Designing a minibinder against a Marinoscillum HPt domain

The helical surface of this HPt domain-containing protein from Marinoscillum mixes aromatic and aliphatic side chains with acidic and basic ones. A binder has to cover the greasy parts without stranding charged groups away from water or a partner. The starting design is a 71-residue, three-helix minibinder.

Target sequence: MANTGENFRTDIDRDYFKGILNAFVREMPEKLRFLALASRHGDFAEVGFIAHHIAARCEVIAANEISATARQLEVEANSHSSNVSHSVRSLVNDMQKFMQQMGYDMADQSHS

Starting binder: SDFLSDEQLDEIVRELAERAGMSEQDALVFMIKAFLYGDPDRLSPKGRAKYEELKEIFAEVFEEVRAEAAA

In silico complex, binder last:
């Protein structure tokens, strides 16, 4: 749909939203790798922050099971649970599966 | 930028706005706020109620666009 000419901010917002959504999906493999790295280094604050971000975004795109997994991970990270590594791996696997179902080619097998 | 085509993104935004009874402009602003902050708890009570409504509508639209692409 062409710009109505009503507000140039609206044109910027449309382009920005398209960019944000595509970037979120395209950057997800790297974000999951940073999550795994933070977990391996015991940086639970970073794990919690990344999990919070993922949960909120997944709710917006209707990936509710993944969002619930990410919320659980956030809680575990905030409490320094011994389950963090397992929950990170589960979240990574679930997100990769979801993205493949959405037609996104992760270009990478699960071992990466 | 290979997950969704520009046309698919436009279709999602258009369908969301139509089903929610709002302009594409208002839907875009709401979606941007949700994506940028990622925390519905930061929204006013009215904003949170609208966020939950839009989330459900978006889920339906997204699934339909996905199913169309898979066919």
């Amino acid at each position: 749909m062409a710009n109505t000419g009503e507000n140039f901010r609206t044109d910027i917002d449309r382009d920005y939203f398209k960019g944000i959504l595509n970037a979120f999906v395209r950057e997800m493999p790297e974000k999951l790798r940073f999550l795994a790295l933070a977990s391996r280094h015991g940086d639970f604050a970073e794990v919690g922050f990344i999990a919070h971000h993922i949960a909120a975004r997944c709710e917006v795109i209707a990936a509710n099971e993944i969002s619930a997994t990410a919320r659980q991970l956030e809680v575990e990270a905030n409490s320094h649970s011994s389950n963090v590594s397992h929950s990170v791996r589960s979240l990574v696997n679930d997100m990769q599966k979801f993205m493949q179902q959405m037609g996104y080619d992760m270009a990478d097998q699960s071992h990466s | 930028s290979d997950f969704l085509s520009d046309e698919q993104l436009d279709e999602i935004v258009r369908e969301l706005a139509e089903r929610a009874g709002m302009s594409e402009q208002d839907a875009l602003v709401f979606m941007i706020k949700a994506f940028l902050y990622g925390d519905p708890d930061r929204l006013s009570p009215k904003g949170r109620a609208k966020y939950e409504e839009l989330k459900e509508i978006f889920a339906e639209v997204f699934e339909e666009v996905r199913a169309e692409a898979a066919a």

Every structure and binding outcome here is computed, and none comes from a measurement. Mutations are always in the binder, and each variant is built on and compared with the parent, the best design up to that point.

K55R+F58W+F62Y, applied to the starting design, yields a looser predicted binder. The mutations put an arginine and larger aromatic side chains on helix 3. Neither design can be placed reliably on the target, so there are no contacts to explain the difference. The starting design remains the parent.

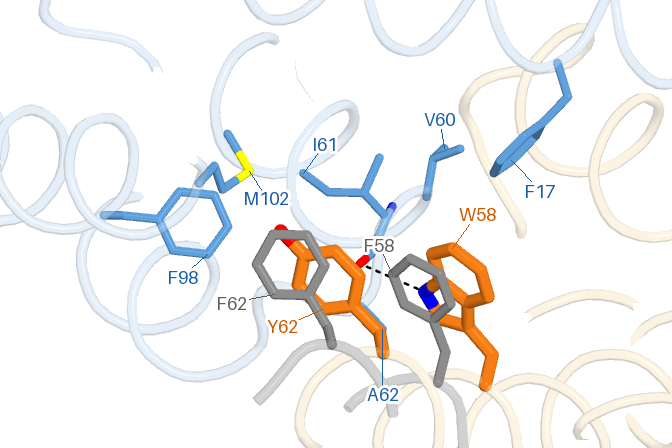
F58W and F62Y near target Phe17, Val60, Ile61, Ala62, Phe98 and Met102, with old side chains gray, new ones orange and target residues blue. Only one of the repeated predictions is pictured each time, with dashes for its possible hydrogen bonds; the discussion ignores those that don't recur across predictions.

For D2M+L28M+K55M, the direction of predicted binding is downward. Flexible, nonpolar methionines replace an aspartate in the N-terminal loop, a leucine in helix 2 and a lysine in helix 3. The binding mode is still undefined, which leaves the cause open, and the mutations are dropped.

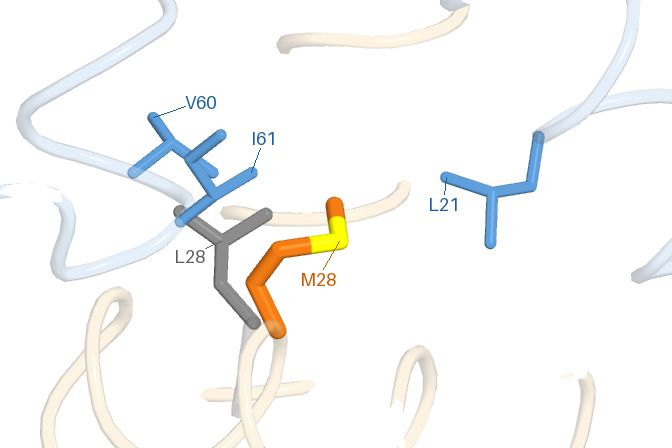
L28M near target Leu21, Val60 and Ile61, with the parent overlaid on the variant's pose.

E60R is a predicted improvement on the parent. With this charge reversal on helix 3, the binder takes up a well-defined position on the target. Arg60 itself makes no consistent contact, so the effect is presumably indirect, perhaps through overall charge or the behavior of the helix. This variant becomes the parent.

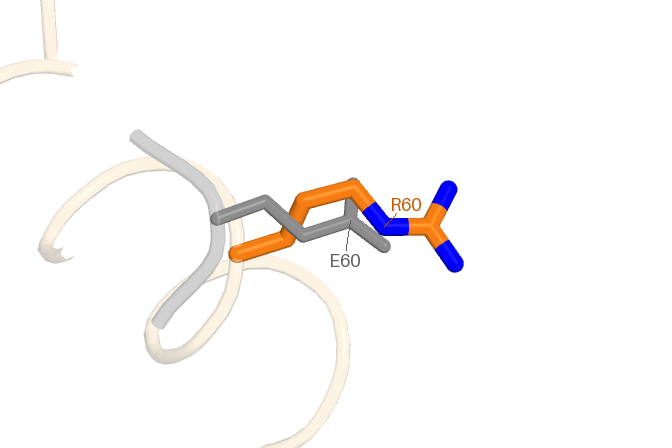
E60R on the binder, with no target residue close enough to be drawn.

F62K is probably a much worse binder. In the parent, Phe62 on helix 3 rests against target Met102; with lysine there, the complex is no longer modelled with confidence. A charged amine is likely a poor replacement for a ring on this nonpolar surface, and Phe62 stays.

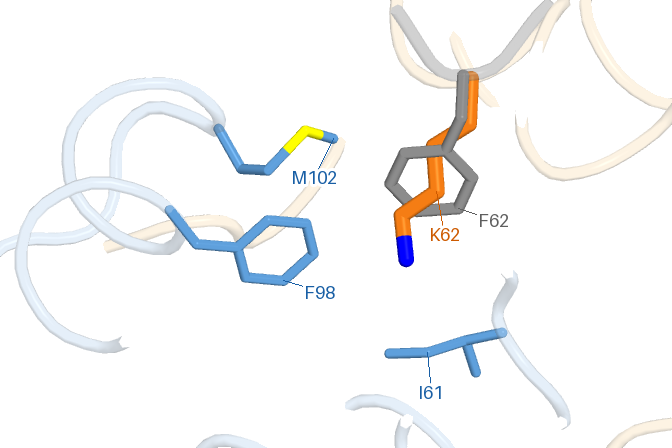
F62K near target Ile61, Phe98 and Met102, with the variant overlaid on the parent's pose.

L36K improves predicted binding. Leu36, on helix 2, lies against target Tyr16 and Ile20. Lys36 still leans on Tyr16 but also hydrogen bonds to it, and makes a backbone hydrogen bond with target Arg57. Lysine seems to suit this spot because its hydrocarbon stem can pack while its tip takes a polar partner. The gain comes even though binder Asp39 moves close to the like-charged target Glu59. L36K is carried forward.

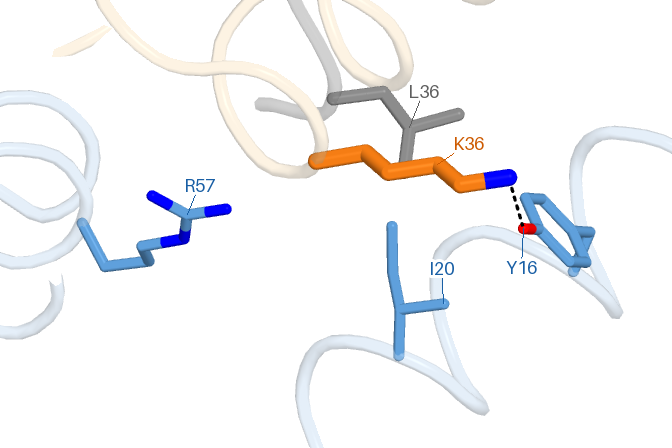
L36K beside target Tyr16, Ile20 and Arg57.

Once M31I is in the sequence, affinity is expected to be lower. Both side chains reach from helix 2 to target Phe17. Elsewhere, binder Leu4 gains a backbone hydrogen bond with target Lys18 and the close approach of Asp39 to target Glu59 disappears, so the contacts do not explain the decline. The stiffer, beta-branched isoleucine may simply fit less comfortably. Met31 is retained.

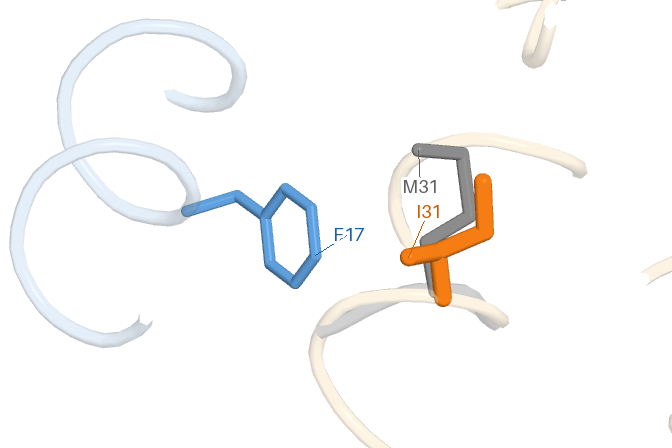
M31I beside target Phe17.

K55R+A59R+A69R yields a tighter predicted binder. All are on helix 3. Lys55 forms a salt bridge with target Glu59, whereas Arg55 hydrogen bonds to that residue's backbone and to target Asn64, and lies along Glu59 and Val60. Arg59 only grazes target Ala62 and Asn64, where Ala59 sat against Ala62. Arg69, replacing an alanine with no lasting contact, reaches the backbone of target Gln100 and rests on Gly103.

The rest of the interface adjusts: binder Lys36, Tyr51 and Phe58 pick up target Ile20, Val60 and Ile61, respectively, while binder Arg66 leaves target Met102 and Asp39 moves away from target Glu59. Arginine's reach and multiple hydrogen bond donors plausibly help, though no single mutation can be credited. The whole set enters the parent.

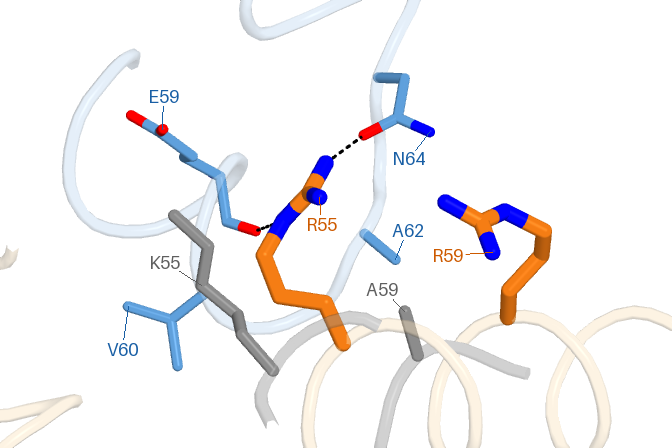
K55R and A59R near target Glu59, Val60, Ala62 and Asn64, with the parent overlaid on the variant's pose.

For F3L, predicted binding moves sharply downward. Phe3, in the N-terminal loop, sits among target Leu21, Val25, Phe98 and Met102, and makes a backbone hydrogen bond with Asn22. The leucine variant has no dependable binding mode. Leucine is also hydrophobic, so the size and flat shape of the ring appear to matter. The parent keeps Phe3.

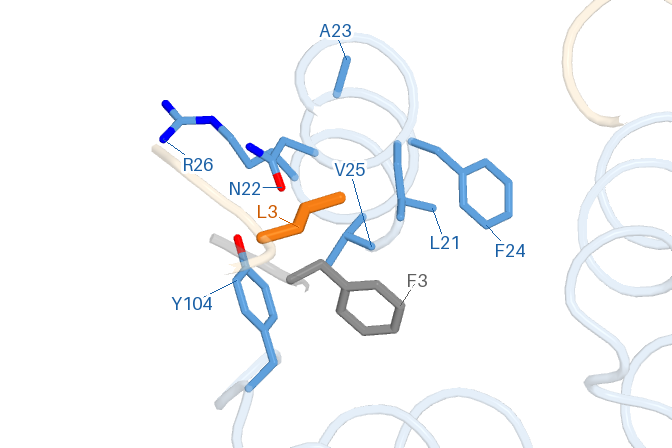
F3L near target Leu21, Asn22, Phe24, Val25 and Tyr104, with the variant overlaid on the parent's pose.

L4I is a large predicted regression from the parent. Either isomer touches target Leu21 from the N-terminal loop, but distant contacts change. Binder Lys36 loses target Ile20, Tyr51 loses target Val60, and Arg55 loses its hydrogen bond to the target Glu59 backbone. A new salt bridge from binder Glu24 to target Arg14 and closer packing of Arg59 on target Ala62 do not compensate. Moving the branch nearer the backbone may shift how the whole binder sits. Leu4 stays.

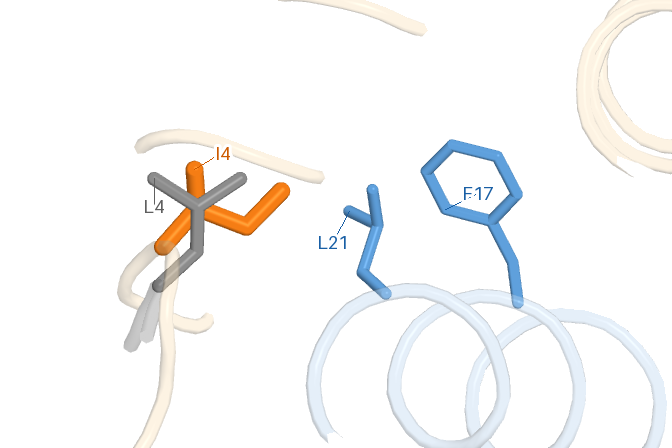
L4I near target Phe17 and Leu21.

L9V+L54F+F58L is probably a much worse binder. On helix 1, Leu9 spans target Arg14, Phe17 and Lys18, while the shorter valine reaches only Arg14. On helix 3, Phe54 packs against target Phe17 and Val60, where Leu54 only brushed Val60, and Leu58 keeps target Ile61 but trades Phe17 for Val60. Binder Phe3, Phe35 and Lys36 also lose target Phe98, Phe17 and Ile20, respectively. Disturbed packing around Phe17 is a likely cause, though the mutations cannot be judged separately. None is kept.

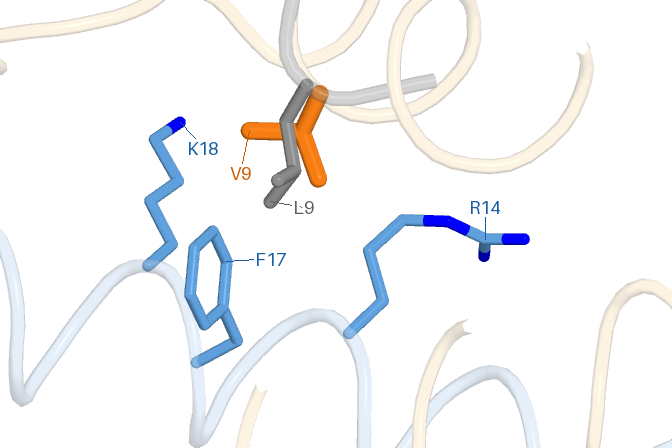
L9V near target Arg14, Phe17 and Lys18.

Q25E+R55K+F62L does not appreciably move predicted binding. On helix 2, Glu25 preserves the glutamine's contacts with target Arg9 and Thr10, but a hydrogen bond to Asp13 becomes a close approach of like charges. Lys55 exchanges the arginine's hydrogen bonds for a salt bridge with target Glu59. Leu62 holds on to target Phe98 while giving up Ile61 and Met102. Gains and losses may cancel, or each may be small; in this combination, at least, position 62 tolerates a smaller nonpolar residue. The parent is unchanged.

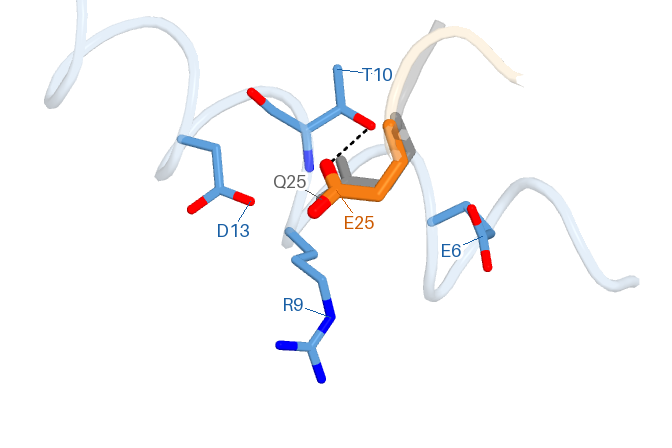
Q25E near target Glu6, Arg9, Thr10 and Asp13.

Once D2S+M31F+K36R is in the sequence, affinity is expected to be far lower. In the parent, Asp2 forms a salt bridge with target Lys18 and a hydrogen bond with Asn22, Met31 meets target Phe17, and Lys36 engages target Tyr16, Ile20 and Arg57. The variant cannot be placed with any certainty. Serine removes the salt bridge's negative charge, and the bulkier residues may crowd helix 2 against the target, but the blame cannot be divided. The set is discarded.

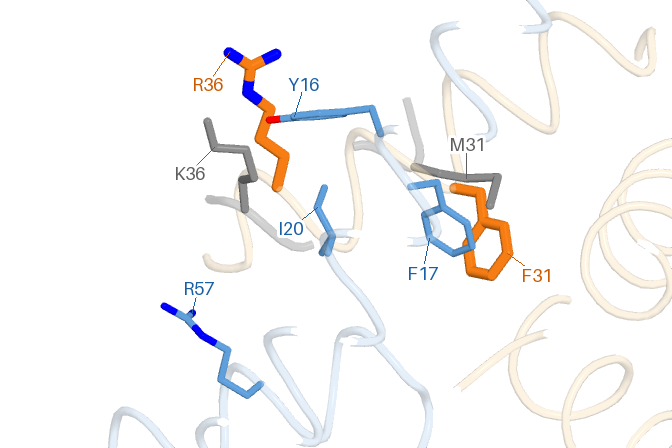
K36R and M31F near target Tyr16, Phe17, Ile20 and Arg57.

A20R+Q25N+G38A yields a tighter predicted binder. Position 20, on helix 1, has no regular contact before or after. Asn25 keeps the glutamine's contact with target Arg9 and its hydrogen bond to Asp13, and packs against Thr10 instead of hydrogen bonding to it. In the loop after helix 2, Ala38 settles against target Ala56, which glycine hardly reached. A shorter amide and an added methyl group may make a snugger fit, though their separate effects are unknown. This variant becomes the parent.

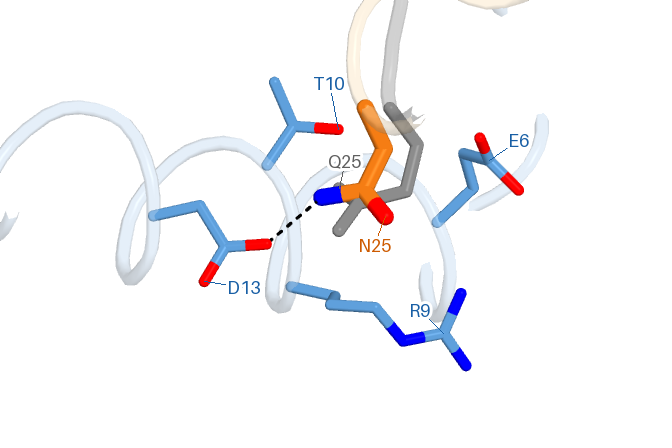
Q25N near target Glu6, Arg9, Thr10 and Asp13.

For M31I+R59Y+F62M, predicted binding goes steeply downward, and the binder's placement becomes uncertain. In the parent, Met31 contacts target Phe17, Arg59 skims target Ala62, and Phe62 covers target Ile61, Phe98 and Met102. M31I is already unfavorable alone in an earlier parent, and a rigid tyrosine at 59 or the loss of the ring at 62 may add to that. The mutations are dropped.

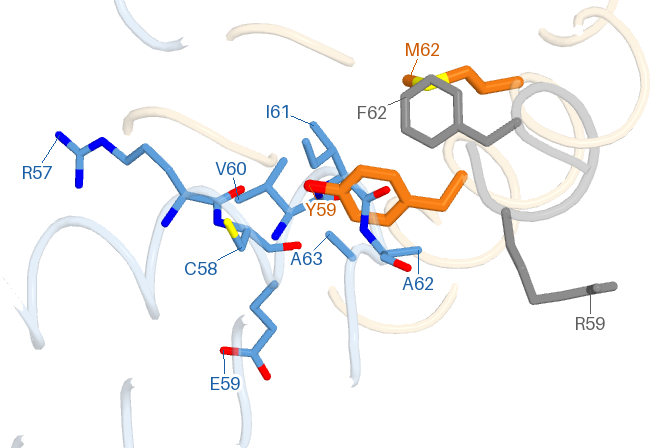
F62M and R59Y near target Arg57 through Ala63, with the variant overlaid on the parent's pose.

F35H is a large predicted regression. From helix 2, Phe35 fills a hollow lined by target Phe17, Ile20, Leu21, Phe24, Arg57, Val60 and Ile61, and makes a backbone hydrogen bond with Arg57. With histidine, no trustworthy complex emerges. The smaller, polar imidazole would probably fill this space poorly and bury nitrogens without partners. Phe35 stays.

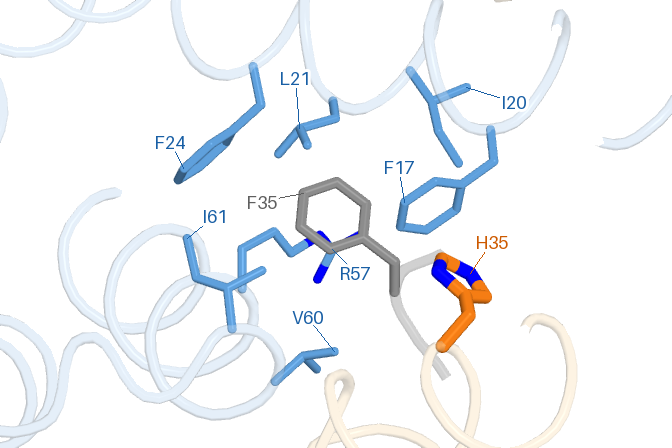
F35H among target Phe17, Ile20, Leu21, Phe24, Arg57, Val60 and Ile61, with the variant overlaid on the parent's pose.

F3Y is probably a much worse binder. In this parent, the contacts of Phe3 extend to target Met99 and Tyr104 as well as Leu21, Val25, Phe98 and Met102. Adding just a hydroxyl leaves the binding mode unresolved, perhaps because the group lacks room or a partner. Taken with F3L, this suggests a pocket that selects for both shape and nonpolar character. Phe3 is retained.

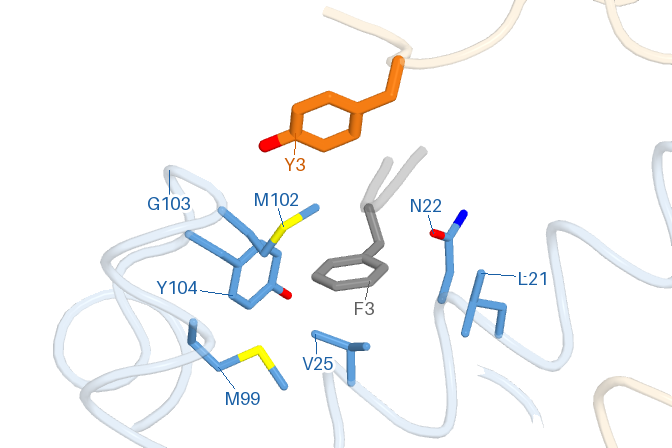
F3Y near target Leu21, Asn22, Val25, Met99, Met102 and Tyr104, with the variant overlaid on the parent's pose.

R59Y+F62L+R66L severely impairs predicted binding. These helix 3 mutations replace the residues facing target Ala62, the Ile61/Phe98/Met102 patch and Gln101, respectively, and the variant finds no convincing position. F62L is tolerated in an earlier combination, so suspicion falls more on the loss of the arginines. R59Y also appears in another strongly unfavorable set, but is never tested alone. The parent stands.

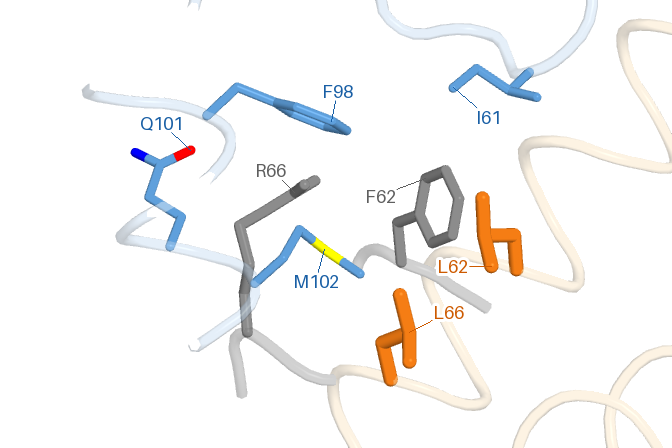
F62L and R66L near target Ile61, Phe98, Gln101 and Met102, with the variant overlaid on the parent's pose.

Once F58M is in the sequence, affinity is expected to be lower. Met58 touches the same target residues as the phenylalanine, Phe17 and Ile61. Binder Phe62 loses target Phe98 and Asn25 loses target Thr10, while Asp2 and Phe3 gain backbone hydrogen bonds with target Tyr104 and Arg59 moves onto target Ala62. The rigid ring may brace the neighboring packing better than a flexible chain does. Phe58 is kept.

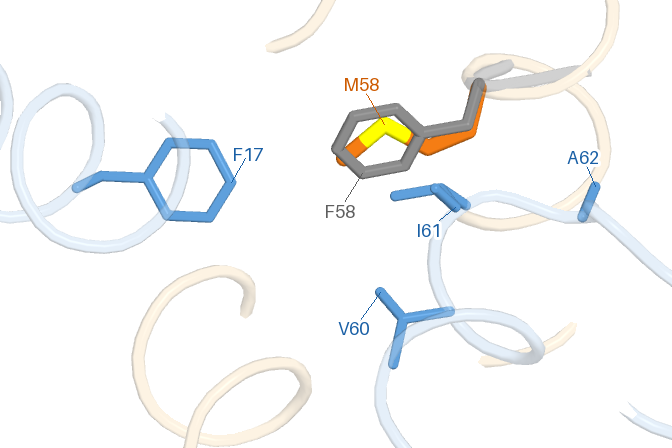
F58M near target Phe17, Val60, Ile61 and Ala62.

The best design overall is the variant made with A20R+Q25N+G38A, which also carries E60R, L36K and K55R+A59R+A69R. It is predicted to bind far better than the starting design, through a confidently modelled interface.

Final binder: SDFLSDEQLDEIVRELAERRGMSENDALVFMIKAFKYADPDRLSPKGRAKYEELREIFRRVFEEVRAERAA

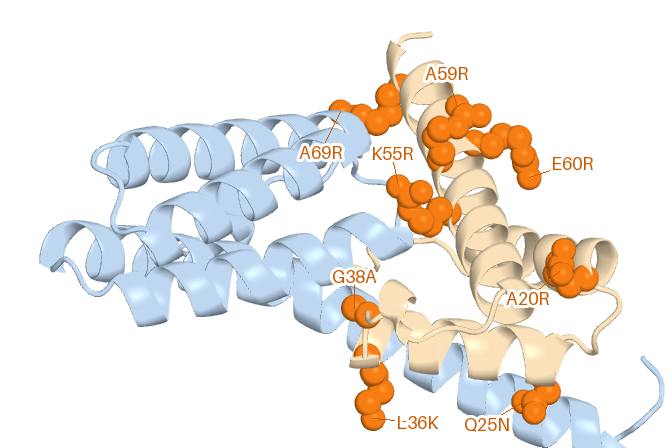
The final complex, with the target pale blue, the binder pale orange and side chains that differ from the start as orange spheres.

Against this target, the predictions favor a closely fitted nonpolar core. Binder Phe35 occupies the hollow between target Phe17, Phe24 and Ile61, and Phe3 occupies the pocket around target Leu21, Val25 and Met102. Leu4 is preferred against target Leu21, and Met31 and Phe58 against target Phe17, which binder Leu9 and Ile32 also cover. Position 62 appears to need a nonpolar side chain facing target Phe98, with phenylalanine the best-supported choice.

Around that core, the favored design has polar partners for the target's polar groups. Binder Asp2 and Asp6 pair with target Lys18, Asp10 with target Arg14, Lys36 with target Tyr16, and Arg55 with target Glu59 and Asn64. Asn25 by target Asp13, Ala38 by target Ala56 and the arginines at 20, 59 and 69 are supported only as parts of combinations, while Arg60 helps without an evident contact. The predictions argue against adding polar groups at 3 or 35, charge at 62, or beta-branching at 4 or 31, and against removing the ring at 3 or 58. At this site, even a substitution that looks conservative can carry a large predicted cost.